Tuning a nanobody against a hydrolase surface loop

A proline sits in the middle of this site on the target hydrolase, in a loop that also carries a serine, a phenylalanine and a run of glycines. The binder is a nanobody. All structures and binding outcomes here are computed, and none has been tested experimentally.

Target: MDTHSRYASLGFDSTKIGFGRRCGIVVVDFQRSLTDPSFPMGGGARIDAAVEATARLLAPARAAGLPVASCVTGYSSARDALRWKIADVENWILGTPGCDLDPRIHDPAYDTLVIKRAPSIFFQTGVSSFFTQEGVDTVIVTGCATSGCIRASVIDAFSHGFRVILPEECSGDHDAQTHAANLCDMGRRYADVMPLAEVLAHLESLPQAKTEAPVLP

Starting nanobody: QVQLQESGGGLVQAGGSLRLSCTVSGRIEGPNILGWFRQAAGKGREFVAAMNWDIDSTYHTDSVKGRFTISKDSAKNTMYLQMNSLKPEDTAVYYCAHFKKGTGLDDISNYDNWGQGTQVTVSS

A model of the two together, with the target as the first chain:
Amino acid sequence: MDTHSRYASLGFDSTKIGFGRRCGIVVVDFQRSLTDPSFPMGGGARIDAAVEATARLLAPARAAGLPVASCVTGYSSARDALRWKIADVENWILGTPGCDLDPRIHDPAYDTLVIKRAPSIFFQTGVSSFFTQEGVDTVIVTGCATSGCIRASVIDAFSHGFRVILPEECSGDHDAQTHAANLCDMGRRYADVMPLAEVLAHLESLPQAKTEAPVLP
Amino acid sequence: QVQLQESGGGLVQAGGSLRLSCTVSGRIEGPNILGWFRQAAGKGREFVAAMNWDIDSTYHTDSVKGRFTISKDSAKNTMYLQMNSLKPEDTAVYYCAHFKKGTGLDDISNYDNWGQGTQVTVSS
Repeated sequence: MDTHSRYASLGFDSTKIGFGRRCGIVVVDFQRSLTDPSFPMGGGARIDAAVEATARLLAPARAAGLPVASCVTGYSSARDALRWKIADVENWILGTPGCDLDPRIHDPAYDTLVIKRAPSIFFQTGVSSFFTQEGVDTVIVTGCATSGCIRASVIDAFSHGFRVILPEECSGDHDAQTHAANLCDMGRRYADVMPLAEVLAHLESLPQAKTEAPVLP
Repeated sequence: QVQLQESGGGLVQAGGSLRLSCTVSGRIEGPNILGWFRQAAGKGREFVAAMNWDIDSTYHTDSVKGRFTISKDSAKNTMYLQMNSLKPEDTAVYYCAHFKKGTGLDDISNYDNWGQGTQVTVSS
């Protein structure tokens, strides 16, 4: 009996969560230090594919007027950084290019910028309250890395009581086996892991929003 | 300490191709990233391309994009630079080096353990 059949026989992945009344999109850590090949840990085919897939998702999401929260992991200085076991932390200093969002996915006129200190976009940030204010009951999770900040963010969205959707092409990691294992684990317990095409079909079925500027901060 | 040795240079006509090799001996400490630089006569050493061996990410300077391809053979512990559509402006001594630490792959100050270099001459 293979691993997939073993979990199914134990009752994991026994229900679908589905889309609720209103989606909100999180984009986790598509910052240049991780997506730009001019940086030591930046890029690679798997990350690049996830950025491009996420860009395809964000266009109809914004056209439907859905809230988009995009984060960087960033610190004011090396002293301020958490004790990551990842050398790339030196590129996570606010105000430096490594903390700039990838222009393929970021729309600074529309998106809500989130600066996070920890793996989850929800941990000690305003994302939960922002989505509550927007009437969101369903979180679509995109970004990198599948085994790290994505998994942490999915678990936190679930723990806050959101329906969680994970378009599998919009999540990137550096290792195919690690990526696949983490998608399976999340899909067994916390999220509907589905092809991007299904998520796009849902988003494109939504009424288009008016293009009016938001009322002031 | 890691040691790097370039080979494969030579004389080639414009429009031709050449493949350089960078053989790695010893243990790389720090990031598993190697880069190619070149130095034309009377000029400073400039960045050409780099590769992160762990994630197969590659980065090329704009002037060689589409013409040069960096690759690796892990079994032979060797990095390659395939140079196609060569121009007289590509004439230089080509060096490989190890990226030790820092933010930009194109920043020469972030590299150490330089090889001895191999001459590439492109005739018009």

Numbering is sequential along each chain, not an antibody scheme. Mutations are always in the binder, and target residues are marked as such. Initially, Ile33 in CDR1 and Phe99 and Leu105 in CDR3 gather around the target's Pro40. CDR2 follows the same loop, while Lys101 forms a salt bridge with target Glu90 in a nearby helix. Each mutant is built on the running best and compared with it.

Mutant 1 has glutamine in place of Tyr59, threonine in place of Gly102 and methionine in place of Gly104. Tyr59 packs against target Pro37 and Ser38, Gly102's backbone hydrogen-bonds to target Glu90, and Gly104 grazes target Ser38. Predicted affinity is severely compromised. No reliable pose emerges, possibly because an aromatic contact disappears while CDR3 gains bulk. The starting design stays the running best.

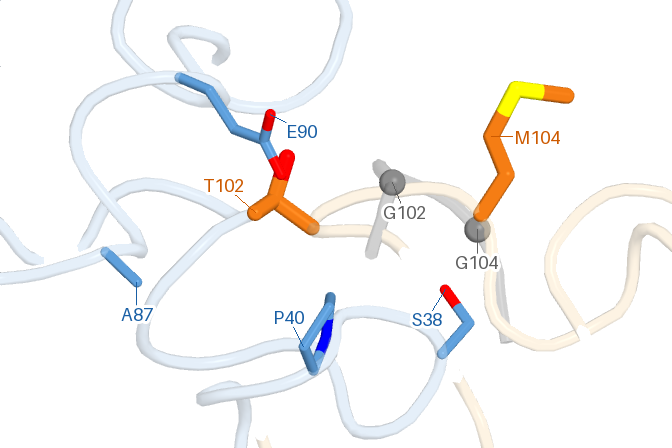
Thr102 and Met104 overlaid on the earlier pose near target Ser38 and Glu90, with old side chains gray, new ones orange and target residues blue. The close-ups each come from a single predicted structure, whose polar contacts are dashed; only those that persist from model to model count as bonds in the text.

Mutant 2 puts tyrosine in place of Phe99, serine in place of Thr103 and threonine in place of Gly104. The old residues respectively pack on target Pro40, pack on target Asn91 and skim target Ser38. With these mutations, predicted affinity rises. Tyr99 keeps a ring against the proline, Ser103's backbone hydrogen-bonds to target Asn91, and Thr104 packs on target Phe39. The added bond and packing may both help. All three mutations carry forward.

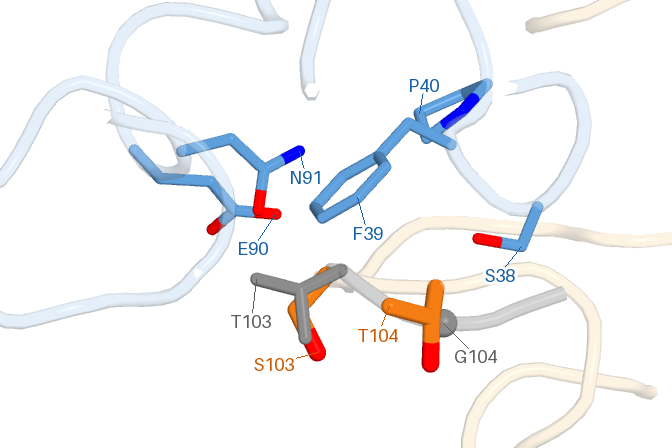
Ser103 and Thr104 beside target Ser38, Phe39 and Asn91.

Mutant 3 has leucine in place of Ile55, alanine in place of Gly102 and aspartate in place of Ser103. Ile55 rests on target His174, Gly102 now only brushes the target, and Ser103 bonds to target Asn91. The model expects binding to fall sharply and cannot place the binder confidently. Aspartate near the target's acidic Glu90 is one suspect.

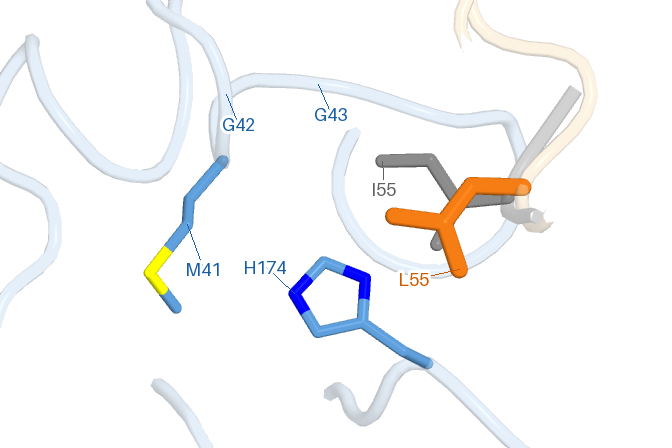
Leu55 overlaid on the earlier pose near target Met41 and His174.

Mutant 4 brings phenylalanine in place of Thr58, serine in place of Tyr59 and tyrosine in place of Leu105. Thr58 grazes target Pro37, and Tyr59 covers target Pro37 and Ser38. Leu105 packs along target Ser38, Phe39 and Pro40, with a backbone-to-backbone hydrogen bond to that serine. Predicted affinity is compromised. Phe58 still only grazes, Ser59 loses the proline, and Tyr105 keeps the packing without the bond. Ser103 gains packing on target Glu90, but Thr104 leaves target Phe39, suggesting a looser grip on the loop.

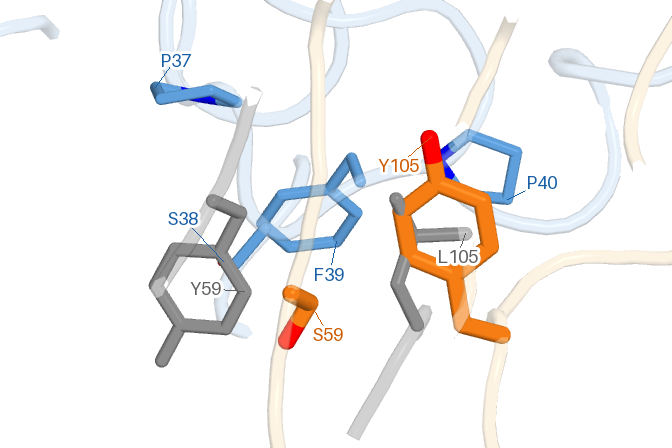
Tyr105 and Ser59 along target Pro37 through Pro40.

Mutant 5 has valine in place of Ile55, which contacts target His174, and phenylalanine in place of Ser57, which hydrogen-bonds to the backbone of target Gly42. Computed affinity falls steeply, and no dependable pose remains. Phenylalanine lacks serine's hydroxyl and may crowd the target's glycines.

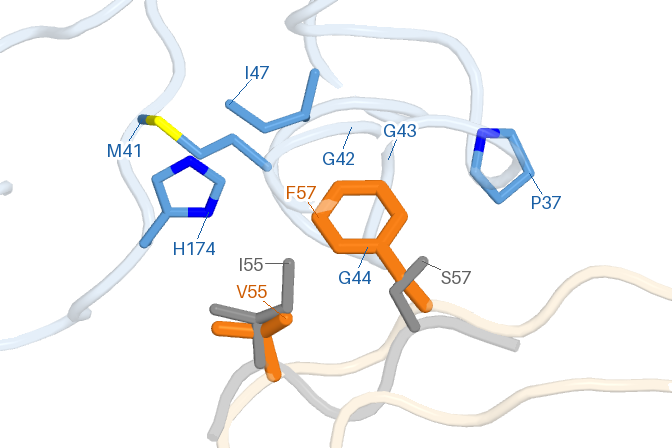
Phe57 and Val55 overlaid on the earlier pose near target Gly42 and His174.

Mutant 6 uses glutamate in place of Ile55, leucine in place of Thr58 and serine in place of Leu105. The originals respectively pack on target His174, graze target Pro37 and cover target Ser38 through Pro40. The model expects far weaker binding, with no settled pose. Making two hydrophobic contact residues polar is a plausible cause.

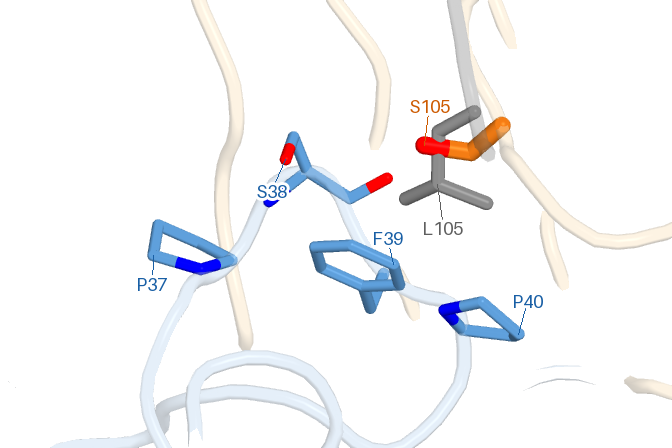
Ser105 overlaid on the earlier pose beside target Ser38, Phe39 and Pro40.

Mutant 7 has methionine in place of Ile55, glutamine in place of Gly102 and glycine in place of Ser103. Ile55 meets target His174, Gly102 skims target Pro40, Glu90 and Asn91, and Ser103 bonds to that asparagine. Predicted affinity is badly compromised, and the placement is uncertain. Moving the glycine along by one position may reshape this stretch of CDR3.

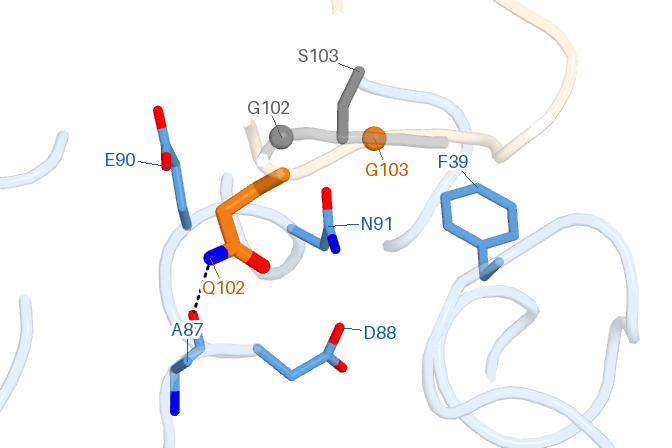
Gly103 and Gln102 near target Glu90 and Asn91.

Mutant 8 puts arginine in place of Ser57 and aspartate in place of Ser103, the serines that bond to target Gly42 and Asn91 respectively. With this pair, predicted affinity drops a long way, leaving no trustworthy pose. Arginine may be too long for its spot, and aspartate could again be repelled by target Glu90.

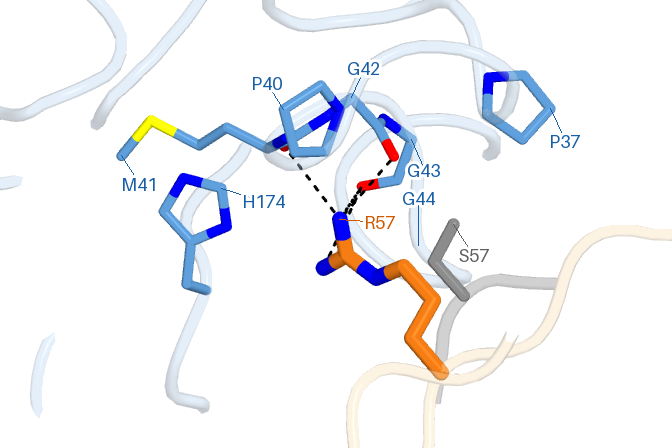
Arg57 near target Gly42, Gly43 and Gly44.

Mutant 9 has asparagine in place of Ser57, glutamine in place of Tyr59 and isoleucine in place of Tyr99. The serine bonds to target Gly42, and the tyrosines lie against target Pro37 and Pro40 respectively. The model expects a large loss of binding and finds no convincing pose. Aromatic faces generally pack well on proline, so removing both may be costly.

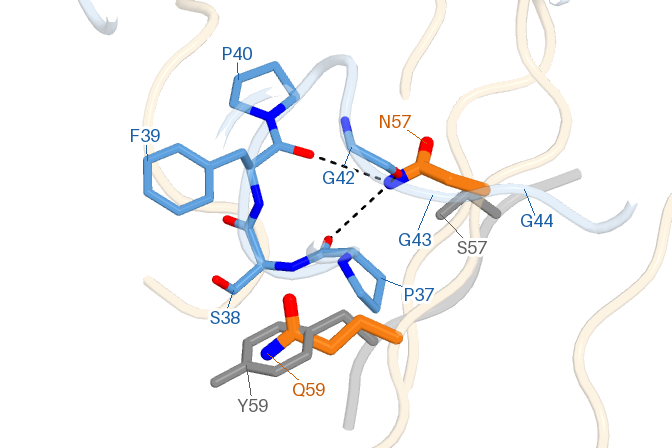
Asn57 and Gln59 near target Pro37, Ser38 and Gly42.

Mutant 10 carries methionine in place of Asn52, serine in place of Tyr59 and serine in place of Gly102. Asn52 hydrogen-bonds to the backbone of target Pro40, Tyr59 packs on target Pro37 and Ser38, and Gly102 makes only glancing contact. Modelled affinity is heavily compromised, with no clear pose. Methionine cannot reproduce the amide's bond, which may add to the cost of losing the ring.

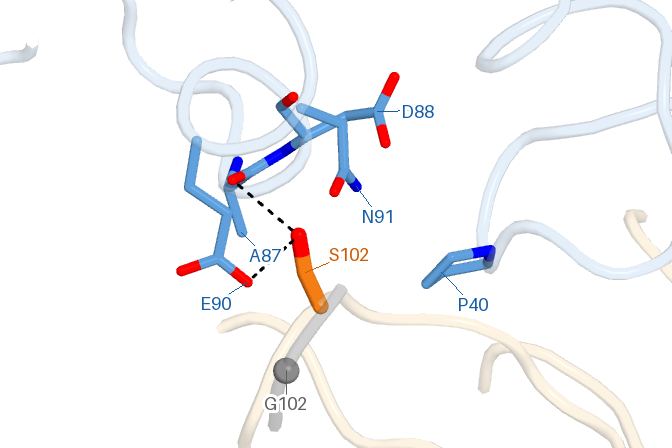
Ser102 near target Pro40, Glu90 and Asn91.

Mutant 11 has glycine in place of both Ser109 and Asp112, CDR3 residues with no steady target contact. With these mutations, predicted affinity rises. Neither glycine makes lasting contact either, so direct interactions there don't explain it. CDR3 may settle differently, since Ser103's backbone now bonds to target Glu90 as well as Asn91. This becomes the running best.

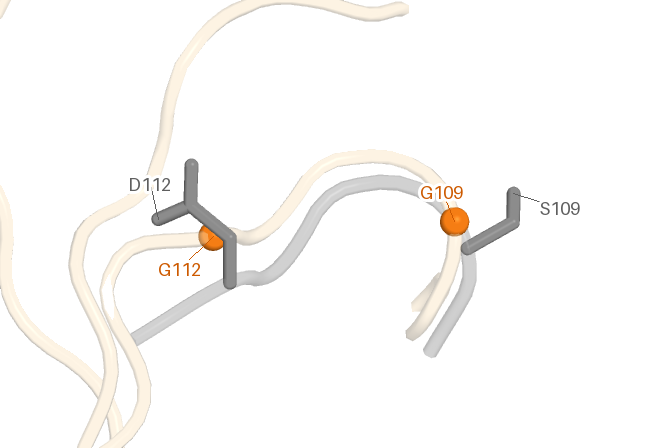
Gly109 and Gly112, with no target residue close enough to draw.

Mutant 12 takes phenylalanine in place of Tyr59, threonine in place of Gly102 and serine in place of Leu105. Tyr59 and Leu105 together cover target Pro37 through Pro40, while Gly102 brushes target Pro40, Asp88, Glu90 and Asn91. The model expects binding to fall drastically and offers no firm pose. The ring at 59 survives, so I would look first at the two CDR3 mutations.

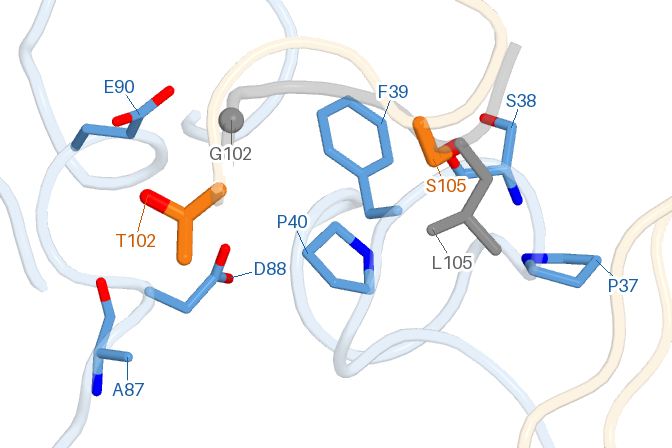
Ser105 and Thr102 overlaid on the earlier pose near target Phe39, Pro40 and Glu90.

Mutant 13 has aspartate in place of Tyr59, which lies on target Pro37 and Ser38, and isoleucine in place of Ser103, which bonds to target Glu90 and Asn91. Predicted affinity is greatly compromised, without a credible pose. Aspartate offers little packing surface, and isoleucine's bulk might displace the bonding backbone.

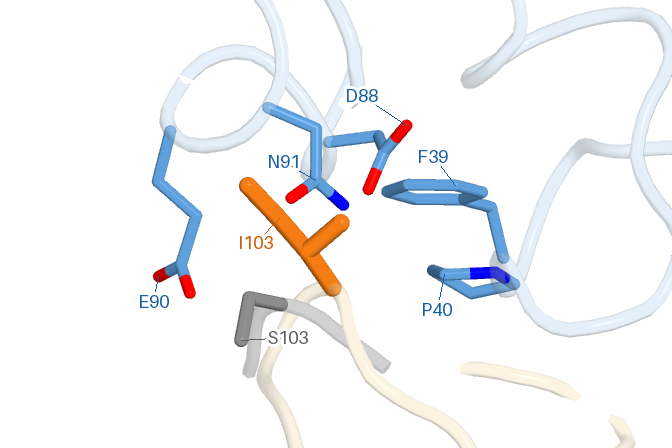
Ile103 near target Phe39, Glu90 and Asn91.

Mutant 14 puts lysine in place of Asp107 and glutamate in place of Ile108, neither of which steadily touches the target. With this pair, computed affinity rises. The new residues also lack stable target contacts, so the cause is unclear, though altered charge or CDR3 shape could matter. Both join the running best.

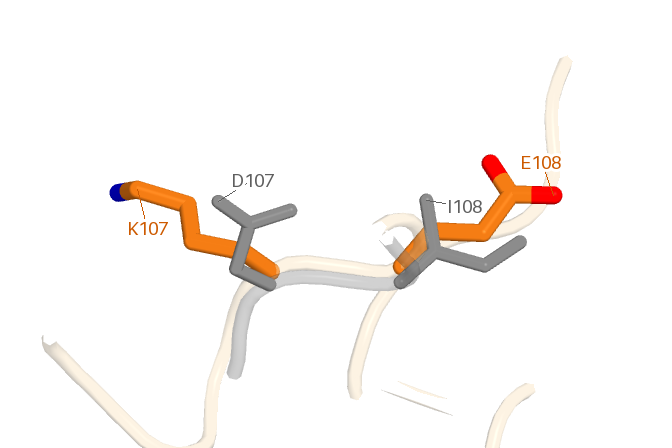
Lys107 and Glu108, with no target residue near enough to show.

Mutant 15 has leucine in place of Ile55, which packs on target His174, and glutamine in place of Thr104, which packs on target Phe39. The model expects binding to fall. Both contacts survive, Leu55 also reaches target Met41, and Gln104 hydrogen-bonds to target Ser38. However, Ser57 loses its bond to target Gly42 and Ser103 its bond to target Glu90. The new contacts seem not to repay those losses.

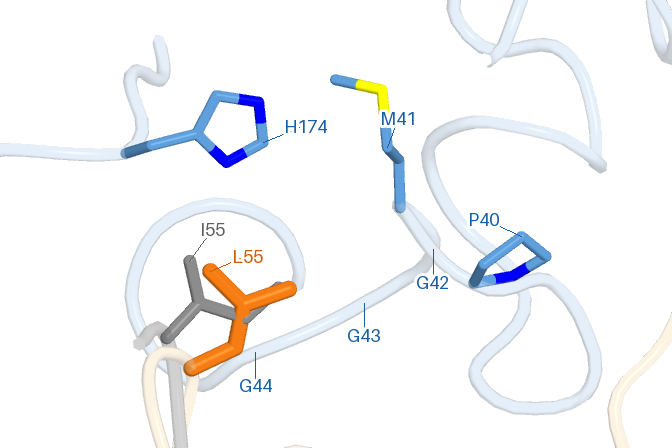
Leu55 beside target Met41, Gly42 and His174.

Mutant 16 has asparagine in place of Ser57, histidine in place of Gly102 and arginine in place of Ser103. The serines supply the bonds to target Gly42, Glu90 and Asn91, while the glycine only skims the surface. Predicted affinity is severely compromised. His102 packs on target Ala87 and Glu90 and bonds through its backbone to target Asn91. But Asn57 and Arg103 hardly touch the target, and Ile55 leaves target His174. The larger side chains may shift the binder off its footing.

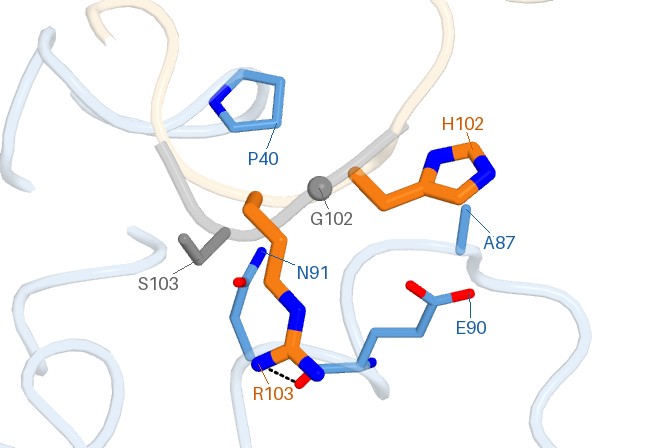
His102 and Arg103 near target Ala87, Glu90 and Asn91.

Mutant 17 has glutamine in place of Tyr99, tyrosine in place of Gly102 and glutamate in place of Leu105. Tyr99 and Leu105 both pack on target Pro40, which Gly102 brushes. With these mutations, predicted affinity plunges and no reliable pose is found. Stripping hydrophobic cover from the proline probably contributes.

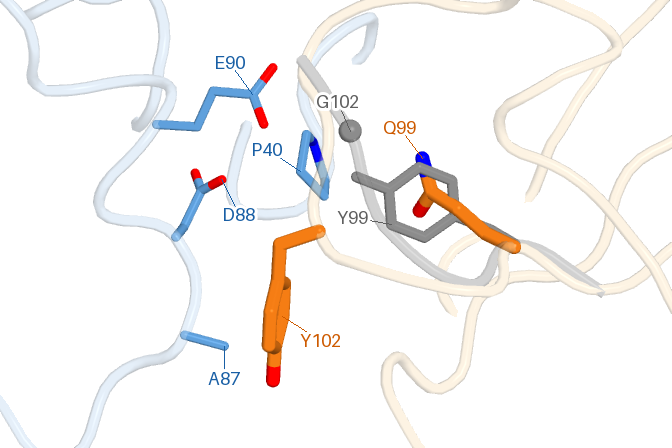
Tyr102 and Gln99 overlaid on the earlier pose near target Pro40 and Glu90.

The best design overall is mutant 14, which includes the mutations of mutants 2 and 11. It is predicted to bind far better than the start, though its modelled interface is only moderately confident.

Final nanobody: QVQLQESGGGLVQAGGSLRLSCTVSGRIEGPNILGWFRQAAGKGREFVAAMNWDIDSTYHTDSVKGRFTISKDSAKNTMYLQMNSLKPEDTAVYYCAHYKKGSTLDKEGNYGNWGQGTQVTVSS

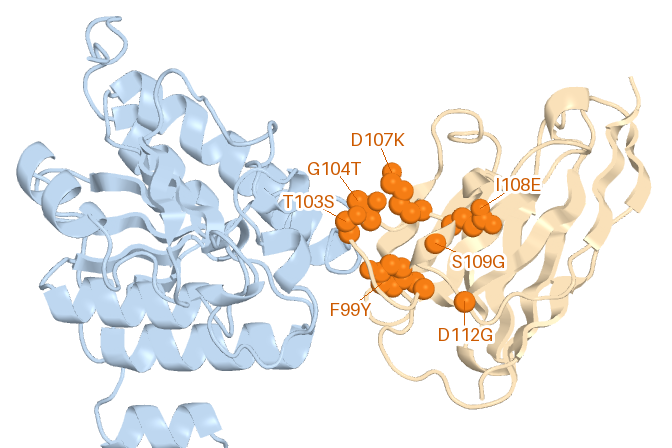
The final complex, with the target pale blue, the binder pale orange and side chains that differ from the start as orange spheres.

The predictions favor hydrophobic cover for the target's Pro37 to Pro40 stretch: Ile33, an aromatic at 99 and Leu105 around target Pro40, a ring at 59 against target Pro37, and Thr104 on target Phe39. Ile55 adds packing on target His174. They also favor compact polar residues, with Asn52 and Ser57 bonding to the target's backbone and Ser103 using its own backbone to reach target Glu90 and Asn91. Lys101's original salt bridge is absent from the final interface.

On this evidence, avoid bulk or charge at 57 and 103, polar replacements at 105, and replacing Gly102, which accompanies a large predicted loss every time. The noncontacting CDR3 positions 107, 108, 109 and 112 are worth varying. Since no mutation is tested alone, each of these preferences remains an inference.